# Tuning a nanobody against a DUF306 protein

The target is a DUF306 domain-containing protein, and the site is a patch of strands with a neighbouring loop and short helix. All structures and binding effects here come from computation, not measurement.

Target: MKTIIFVMLFSVSALTACNMRKHDQSAQKLTGQWELNYITGPRIAFNGLYPNAKPIINFKENPEEINGNTSCNGFSCKLTIDGNKMTIAEPGPMTMRYCEGGGEKVFLDMLKKVNAYEVKENTLTMLQGDLPLMRFTKK

Starting nanobody: QVQLQESGGGLVQAGGSLRLSCAASGSLGSINDMGWYRQAPGKQREFVAISWDDSTYYAGSVKGRFTISRDNAKNTVYLQMNSLEPEDTAVYYCNVRDDYGKYWGQGTQVTVSA

Here is the predicted structure of the unmutated complex.
Amino acid sequence: MKTIIFVMLFSVSALTACNMRKHDQSAQKLTGQWELNYITGPRIAFNGLYPNAKPIINFKENPEEINGNTSCNGFSCKLTIDGNKMTIAEPGPMTMRYCEGGGEKVFLDMLKKVNAYEVKENTLTMLQGDLPLMRFTKK
Amino acid sequence: QVQLQESGGGLVQAGGSLRLSCAASGSLGSINDMGWYRQAPGKQREFVAISWDDSTYYAGSVKGRFTISRDNAKNTVYLQMNSLEPEDTAVYYCNVRDDYGKYWGQGTQVTVSA
């Protein structure tokens, strides 16, 4: 009961401070787990790159780091966010399983190119300038 | 197996308009995205516009002047190009991506004279 009342109060506030809330809410909306469902660049289509497990990224509140799975190995990267700008550093420690198909390399290579993001409902899009590179759905 | 038929290129004066079309046919899966890239002489191929799901994205240099649209029943993507500038001169390539692969058209020349 108390949680429902709290949620309703926040939704009213969002309508009156659109510009400020857009900036804050963009970063807050990242929190959670995201599953990849689109990646640009390679000739091999998405289902060919990721026939079984799909890459996953986790964001904590006020994140300075992301972690997840490349579809094959676990990974973590340092993260810098400034407004809609996003920079993802080279991966830190990873598990070292051998992975067929190249999906892991494609995913990690695309993370390096990301310099911006947008969140729209349950969709996270990572971009290089104006070009969408990857799209994720919130889990 | 998949064929892309581009059309609508040509010569136009600055300030003019052109509409490019690209029809995809053959053994297509579900189309994920359709888009346009261009390559000017001596330059690398660059992103122009892409349409996927309910979203469209444009290069900054064409925003407000170009409009991408799709006819899903005909598996066709269009690029309406308005307020053309000499710097828009390039070969324009259609790109289509489905469940099975990524396909490129042979390109159509757009030439904008001063």
């Amino acid at each position: 009961m108390k949680t429902i009342i709290f949620v309703m109060l926040f939704s009213v506030s969002a309508l009156t401070a659109c510009n400020m809330r857009k900036h804050d809410q963009s970063a807050q909306k990242l929190t959670g787990q995201w599953e990849l469902n689109y990646i640009t660049g390679p000739r091999i289509a998405f289902n060919g790159l990721y026939p079984n497990a799909k890459p996953i990224i986790n964001f904590k509140e006020n994140p300075e780091e992301i972690n997840g799975n490349t579809s094959c190995n676990g990974f973590s990267c340092k993260l810098t966010i400034d407004g809609n700008k996003m920079t993802i550093a080279e991966p830190g420690p990873m598990t070292m399983r051998y992975c067929e198909g190249g999906g892991e390399k494609v995913f990690l290579d695309m993370l390096k190119k990301v310099n911006a993001y947008e969140v729209k409902e349950n969709t996270l899009t990572m971009l290089q300038g104006d070009l969408p590179l990857m799209r994720f759905t919130k889990k | 197996q998949v064929q892309l038929q581009e059309s609508g290129g040509g010569l136009v004066q600055a300030g003019g308009s052109l509409r490019l079309s690209c029809a995809a046919s053959g053994s297509l899966g579900s189309i994920n995205d359709m888009g346009w890239y261009r390559q000017a002489p001596g330059k690398q191929r660059e992103f122009v516009a892409i349409s996927w799901d309910d979203s469209t994205y444009y290069a900054g240099s064409v925003k407000g002047r170009f409009t991408i649209s799709r006819d899903n029943a005909k598996n066709t993507v269009y690029l309406q190009m308005n307020s053309l500038e000499p710097e828009d001169t390039a070969v324009y390539y259609c790109n289509v991506r489905d469940d099975y692969g990524k396909y490129w058209g042979q390109g159509t020349q757009v030439t904008v004279s001063a």

Numbering runs sequentially along each chain, with no antibody scheme. At the start, the binder's CDR2 lies against target Y38, T125, P132 and R135, and its framework meets target D130 and L131. CDR3 hydrogen-bonds to the backbone of target I39 and G41.

Every mutation is in the binder, and each mutant is compared with the parent, the best design so far.

## Mutant 1

Problem: Would Y57V, D98L and G101Y make the complex more or less stable?

Solution: Far less stable, by prediction. Parent Y57, in CDR2, rests on target T125 and P132, while CDR3's D98 and G101 only graze the target. Valine may be too short to replace the ring, but the mutant cannot be placed reliably.

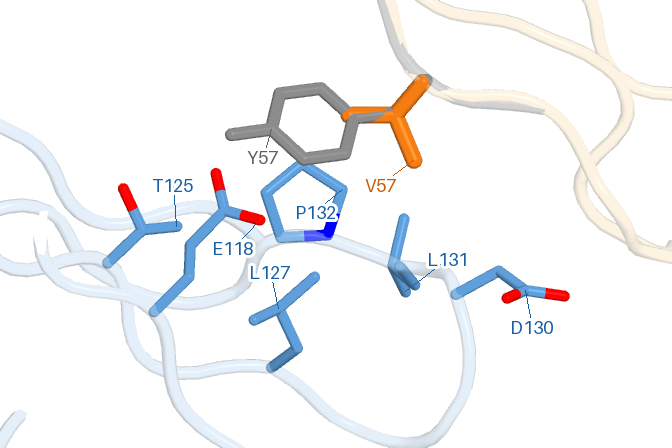
Y57V laid onto the parent's pose near target T125 and P132, with the old side chain gray, the new one orange and target residues blue. These views use one predicted model apiece and draw its polar contacts as dashes; the description keeps to bonds found in a majority of the models.

## Mutant 2

Problem: Are Y57M, A59N and D99L worth making?

Solution: Probably not; predicted binding falls sharply. Methionine is greasy but lacks tyrosine's flat ring. A59 and D99 only brush target D130 and A45, respectively, so Y57 is the natural suspect, though no dependable pose confirms it.

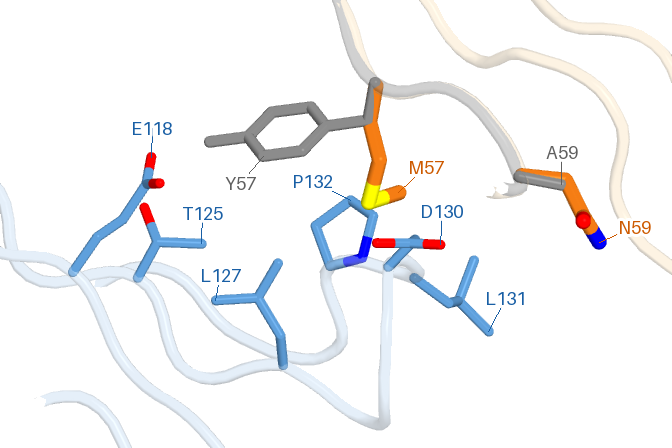
Y57M and A59N laid onto the parent's pose near target T125, D130 and P132.

## Mutant 3

Problem: Would the D33L, Y57F, D98Y variant bind better or worse than the parent?

Solution: Worse, in the model. Phenylalanine keeps the ring at 57 but drops the hydroxyl, which may matter. However, two lightly touching aspartates also turn bulky, including CDR1's D33 beside target Y38, and the pose is uncertain.

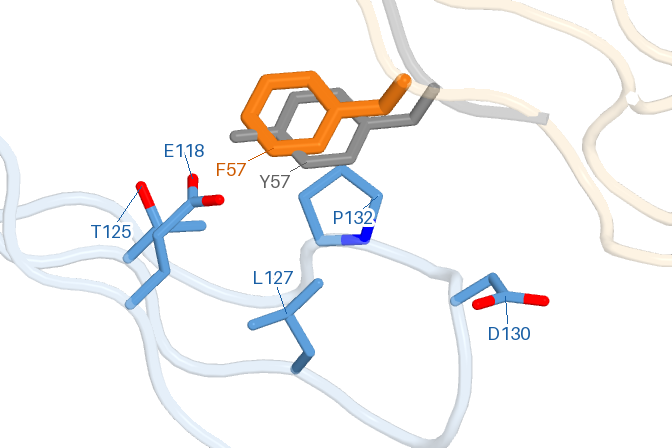
Y57F with target E118, T125, L127 and P132.

## Mutant 4

Problem: Stronger binder, weaker binder or no change: where do D33V, S55G and R97Q land?

Solution: A much stronger binder, as predicted. V33 settles against target Y38, which aspartate only skimmed, and a nonpolar side chain plausibly suits that ring. G55 lightly meets target R135, whose salt bridge passes from binder D53 to D54. Q97 loses arginine's hydrogen bond to the target I39 backbone, but binder K102 picks it up. The mutations share the credit, and this becomes the parent.

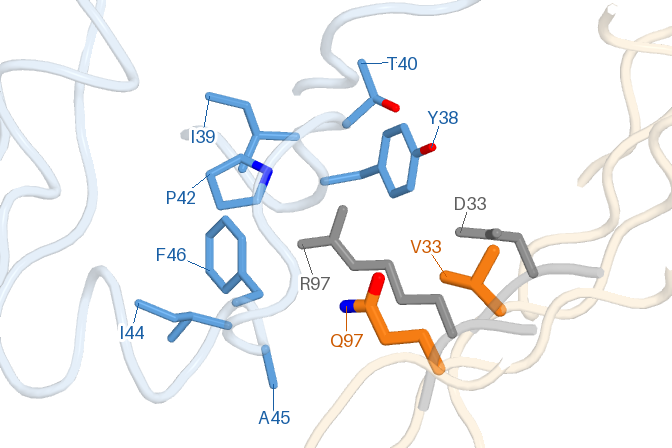
R97Q and D33V with target Y38, I39 and F46.

## Mutant 5

Problem: With N32D, Q97A and K102E, does the complex gain or lose stability?

Solution: It is predicted to lose some. K102 hydrogen-bonds to the backbone of target I39 and P42 and lies along R43. Glutamate cannot donate those bonds, may be repelled by backbone carbonyls, and hardly reaches the loop. A97 loses its faint contacts, while D32 just brushes target N37.

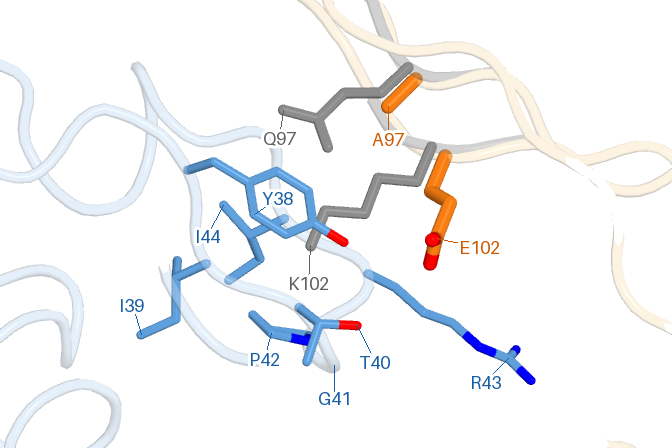
K102E and Q97A with target I39, P42 and R43.

## Mutant 6

Problem: Is it worth trying V33E, Y100D and K102E?

Solution: Probably not; a steep drop in binding is predicted. Acids replace the valine against target Y38, the tyrosine near target A45 and the loop-binding lysine. Losing both nonpolar contact and a hydrogen-bond donor could explain it, but no trustworthy pose emerges.

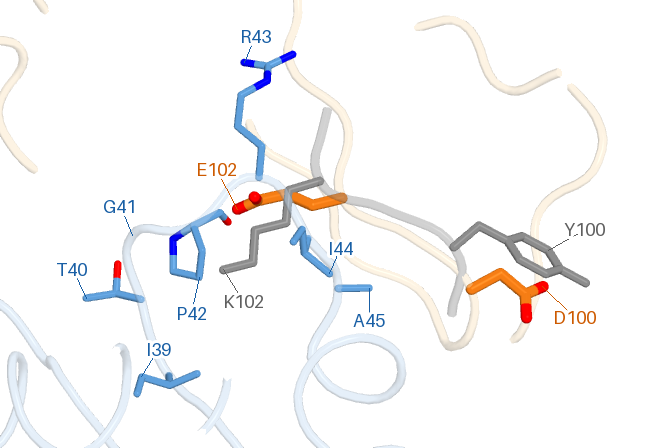
K102E and Y100D with target P42, R43 and A45.

## Mutant 7

Problem: Do V33I, W52Y and K102Y bind the target better or worse?

Solution: Far worse, by computation. V33 and W52 both touch target Y38, and W52 also covers target P132 and R135. Those swaps look mild, whereas K102Y removes the flexible amine serving the target loop. Without a credible pose, the cause stays open.

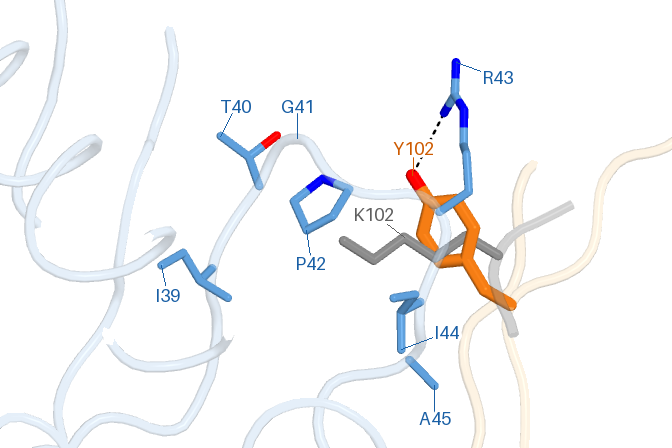
K102Y with target I39, P42 and R43.

## Mutant 8

Problem: Which bin fits D54G, A59L and Y100F: stronger, weaker or unchanged?

Solution: Much weaker predicted binding. Glycine gives up D54's salt bridge to target R135, while L59 and F100 stay as peripheral as before. Binder W52 gains contact with target T125, and Y57 a hydrogen bond to target E118, but these apparently cannot replace the charge pair.

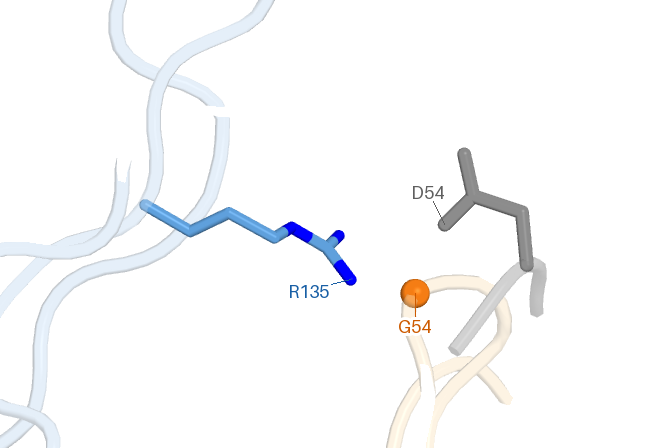
D54G with target R135.

## Mutant 9

Problem: If V33D, G55R and T56D go in, is the complex more or less stable?

Solution: Much less stable in the model. R55 forms a salt bridge with target E118 but crowds the like-charged target K120, and binder D54 loses its bridge to R135. D33 still touches target Y38, now with a hydrogen bond, and position 56 stays clear of the target. The new charge pair seems a poor trade.

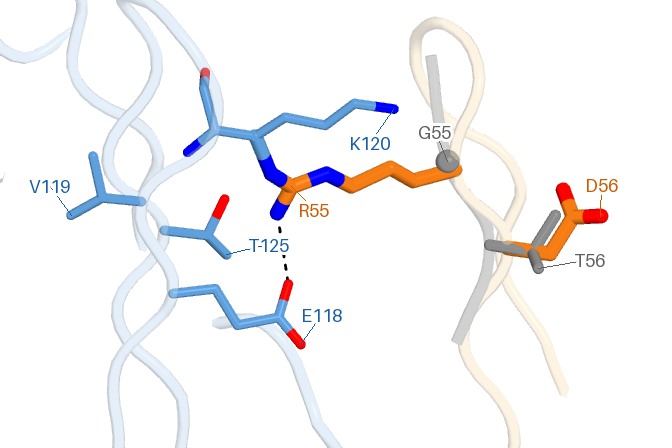
G55R and T56D near target E118 and K120, with the old binder laid onto the new pose.

## Mutant 10

Problem: Would D98E, D99F and K102T pay off?

Solution: Probably not; computed binding drops heavily. F99 improves on aspartate's glancing contacts, leaning on target F46 and N47 and bonding to N47 backbone to backbone. E98 stays marginal. T102 bonds to the target I44 backbone but gives up lysine's hold on I39, P42 and R43, perhaps the larger effect.

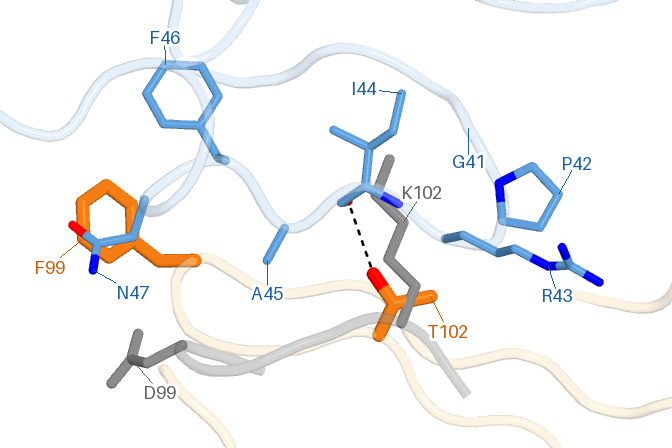
K102T and D99F with target P42, R43, I44, F46 and N47.

## Mutant 11

Problem: Does the G29S, W52F, D99G variant bind better or worse than the parent?

Solution: Far better, the prediction says. F52 keeps tryptophan's contacts with target Y38, P132 and R135 using a smaller ring. G99 hydrogen-bonds through its backbone to target N47, which aspartate only grazed; lacking a side chain may let it approach closely. S29 makes no lasting contact.

Binder D54 adds a hydrogen bond to target T123, while K102 loses its bond to target I39. No single mutation can claim the gain, and all carry into the new parent.

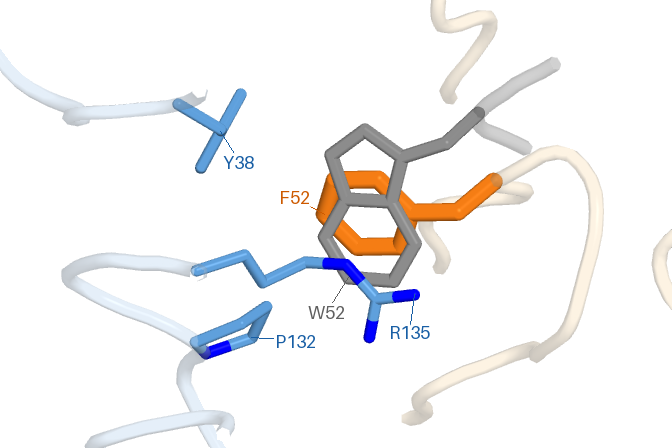
W52F with target Y38, P132 and R135.

## Mutant 12

Problem: How would you sort V33I, F52Y and Y100D: stronger, weaker or no change?

Solution: Far weaker, as modelled. I33 still meets target Y38, and D100 gains a hydrogen bond to target N47. Y52 keeps target P132 and R135 but loses Y38, so its hydroxyl may fit poorly here.

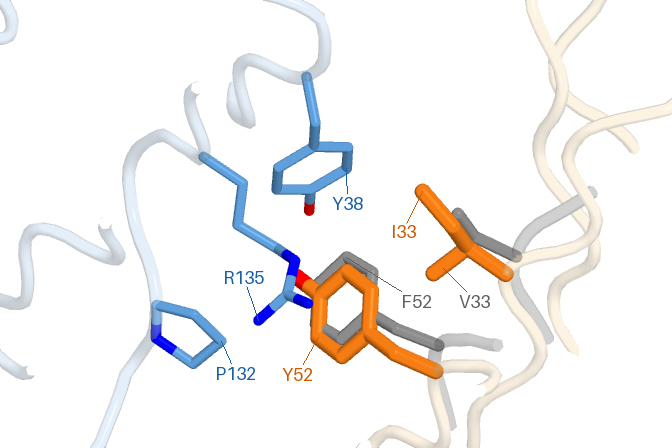
F52Y and V33I with target Y38, P132 and R135.

## Mutant 13

Problem: Do F52Q, Y57F and K102H leave the complex more or less stable?

Solution: Far less stable, by prediction. In this parent, Y57 hydrogen-bonds to target E118, T125 and R135, which phenylalanine's side chain cannot do. Glutamine removes the ring at 52, and histidine shortens the reach at 102. Any could matter, and the mutant's position is unresolved.

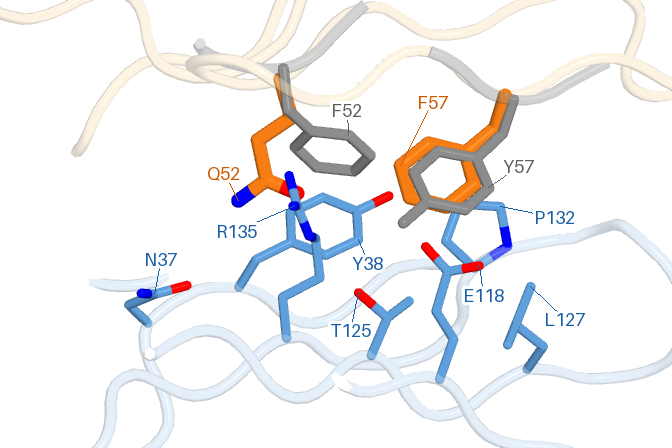
Y57F and F52Q with target Y38, E118, T125, P132 and R135.

## Mutant 14

Problem: Is there a case for V33Y, Y57R and D98P?

Solution: Probably not; binding is expected to fall a long way. R57 pairs with target E118 and still touches L127 and P132, but loses tyrosine's bonds to T125 and R135. Y33 retains contact with target Y38. P98 leaves the interface, and its rigidity may be why neighbouring G99 loses its bond to the target N47 backbone.

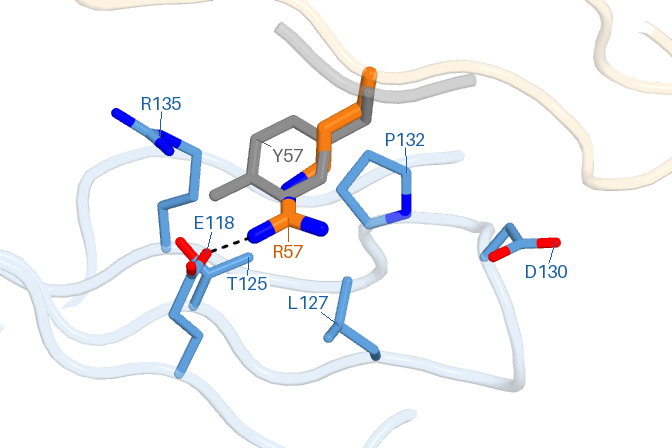
Y57R with target E118, T125, P132 and R135.

## Mutant 15

Problem: Would I50W, D98Y and Y100N bind better or worse than the parent?

Solution: Far worse, computationally. Isoleucine sits against target P132, whereas the larger W50 only skims it. Y98 makes no stable contact. N100 bonds to the backbone of target A45 and G48, but binder G99 loses its bonds to target N47, apparently a bad exchange.

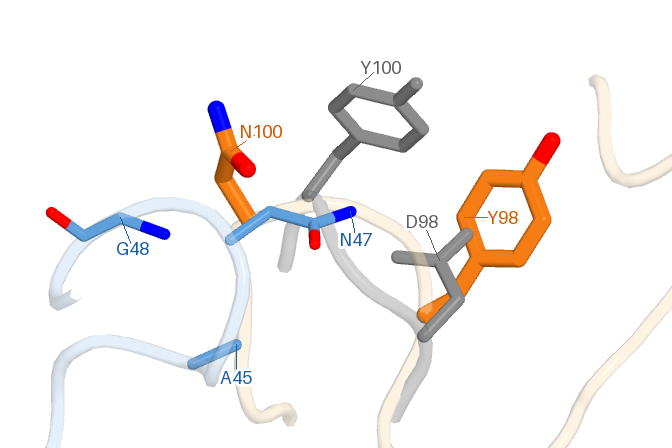
Y100N and D98Y with target A45, N47 and G48.

## The overall best

Mutant 11 is the best design, carrying G29S, D33V, W52F, S55G, R97Q and D99G. Its predicted binding is far better than the start's, and its interface is modelled with confidence.

Final nanobody: QVQLQESGGGLVQAGGSLRLSCAASGSLSSINVMGWYRQAPGKQREFVAISFDDGTYYAGSVKGRFTISRDNAKNTVYLQMNSLEPEDTAVYYCNVQDGYGKYWGQGTQVTVSA

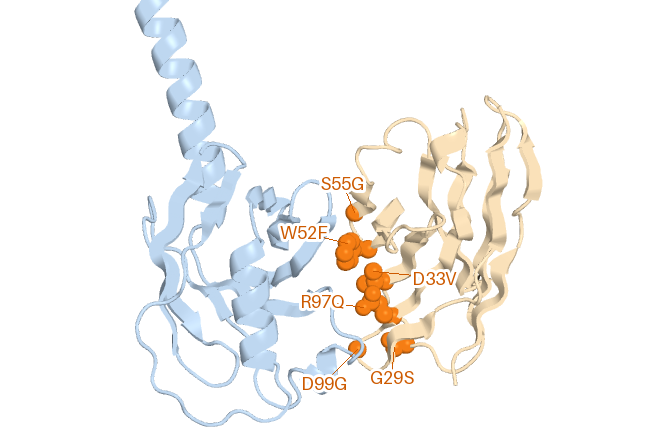
The final complex, with the target pale blue, the binder pale orange and side chains that differ from the start as orange spheres.

## What this target wants

Mutations always came in groups, so individual preferences are inferences. The predictions favor a compact nonpolar cluster, with binder V33 and F52 against target Y38, and F47, I50 and F52 around target P132.

Around it, they favor tyrosine at binder 57, for its ring and its hydrogen bonds to target E118, T125 and R135. Binder D54 supplies an acid for target R135, and K63 a base for target D130. In CDR3, glycine at 99 offers backbone to target N47, and lysine at 102 reaches the target loop at P42 and R43.

The predictions argue against replacing Y57 or K102, since every mutant that does so fares worse. They also discourage extra bulk at binder 33 or 50, polar groups at 52, and a positive charge near target K120. Changes at binder 98 and 100 never appear in an improved design, even when they add hydrogen bonds.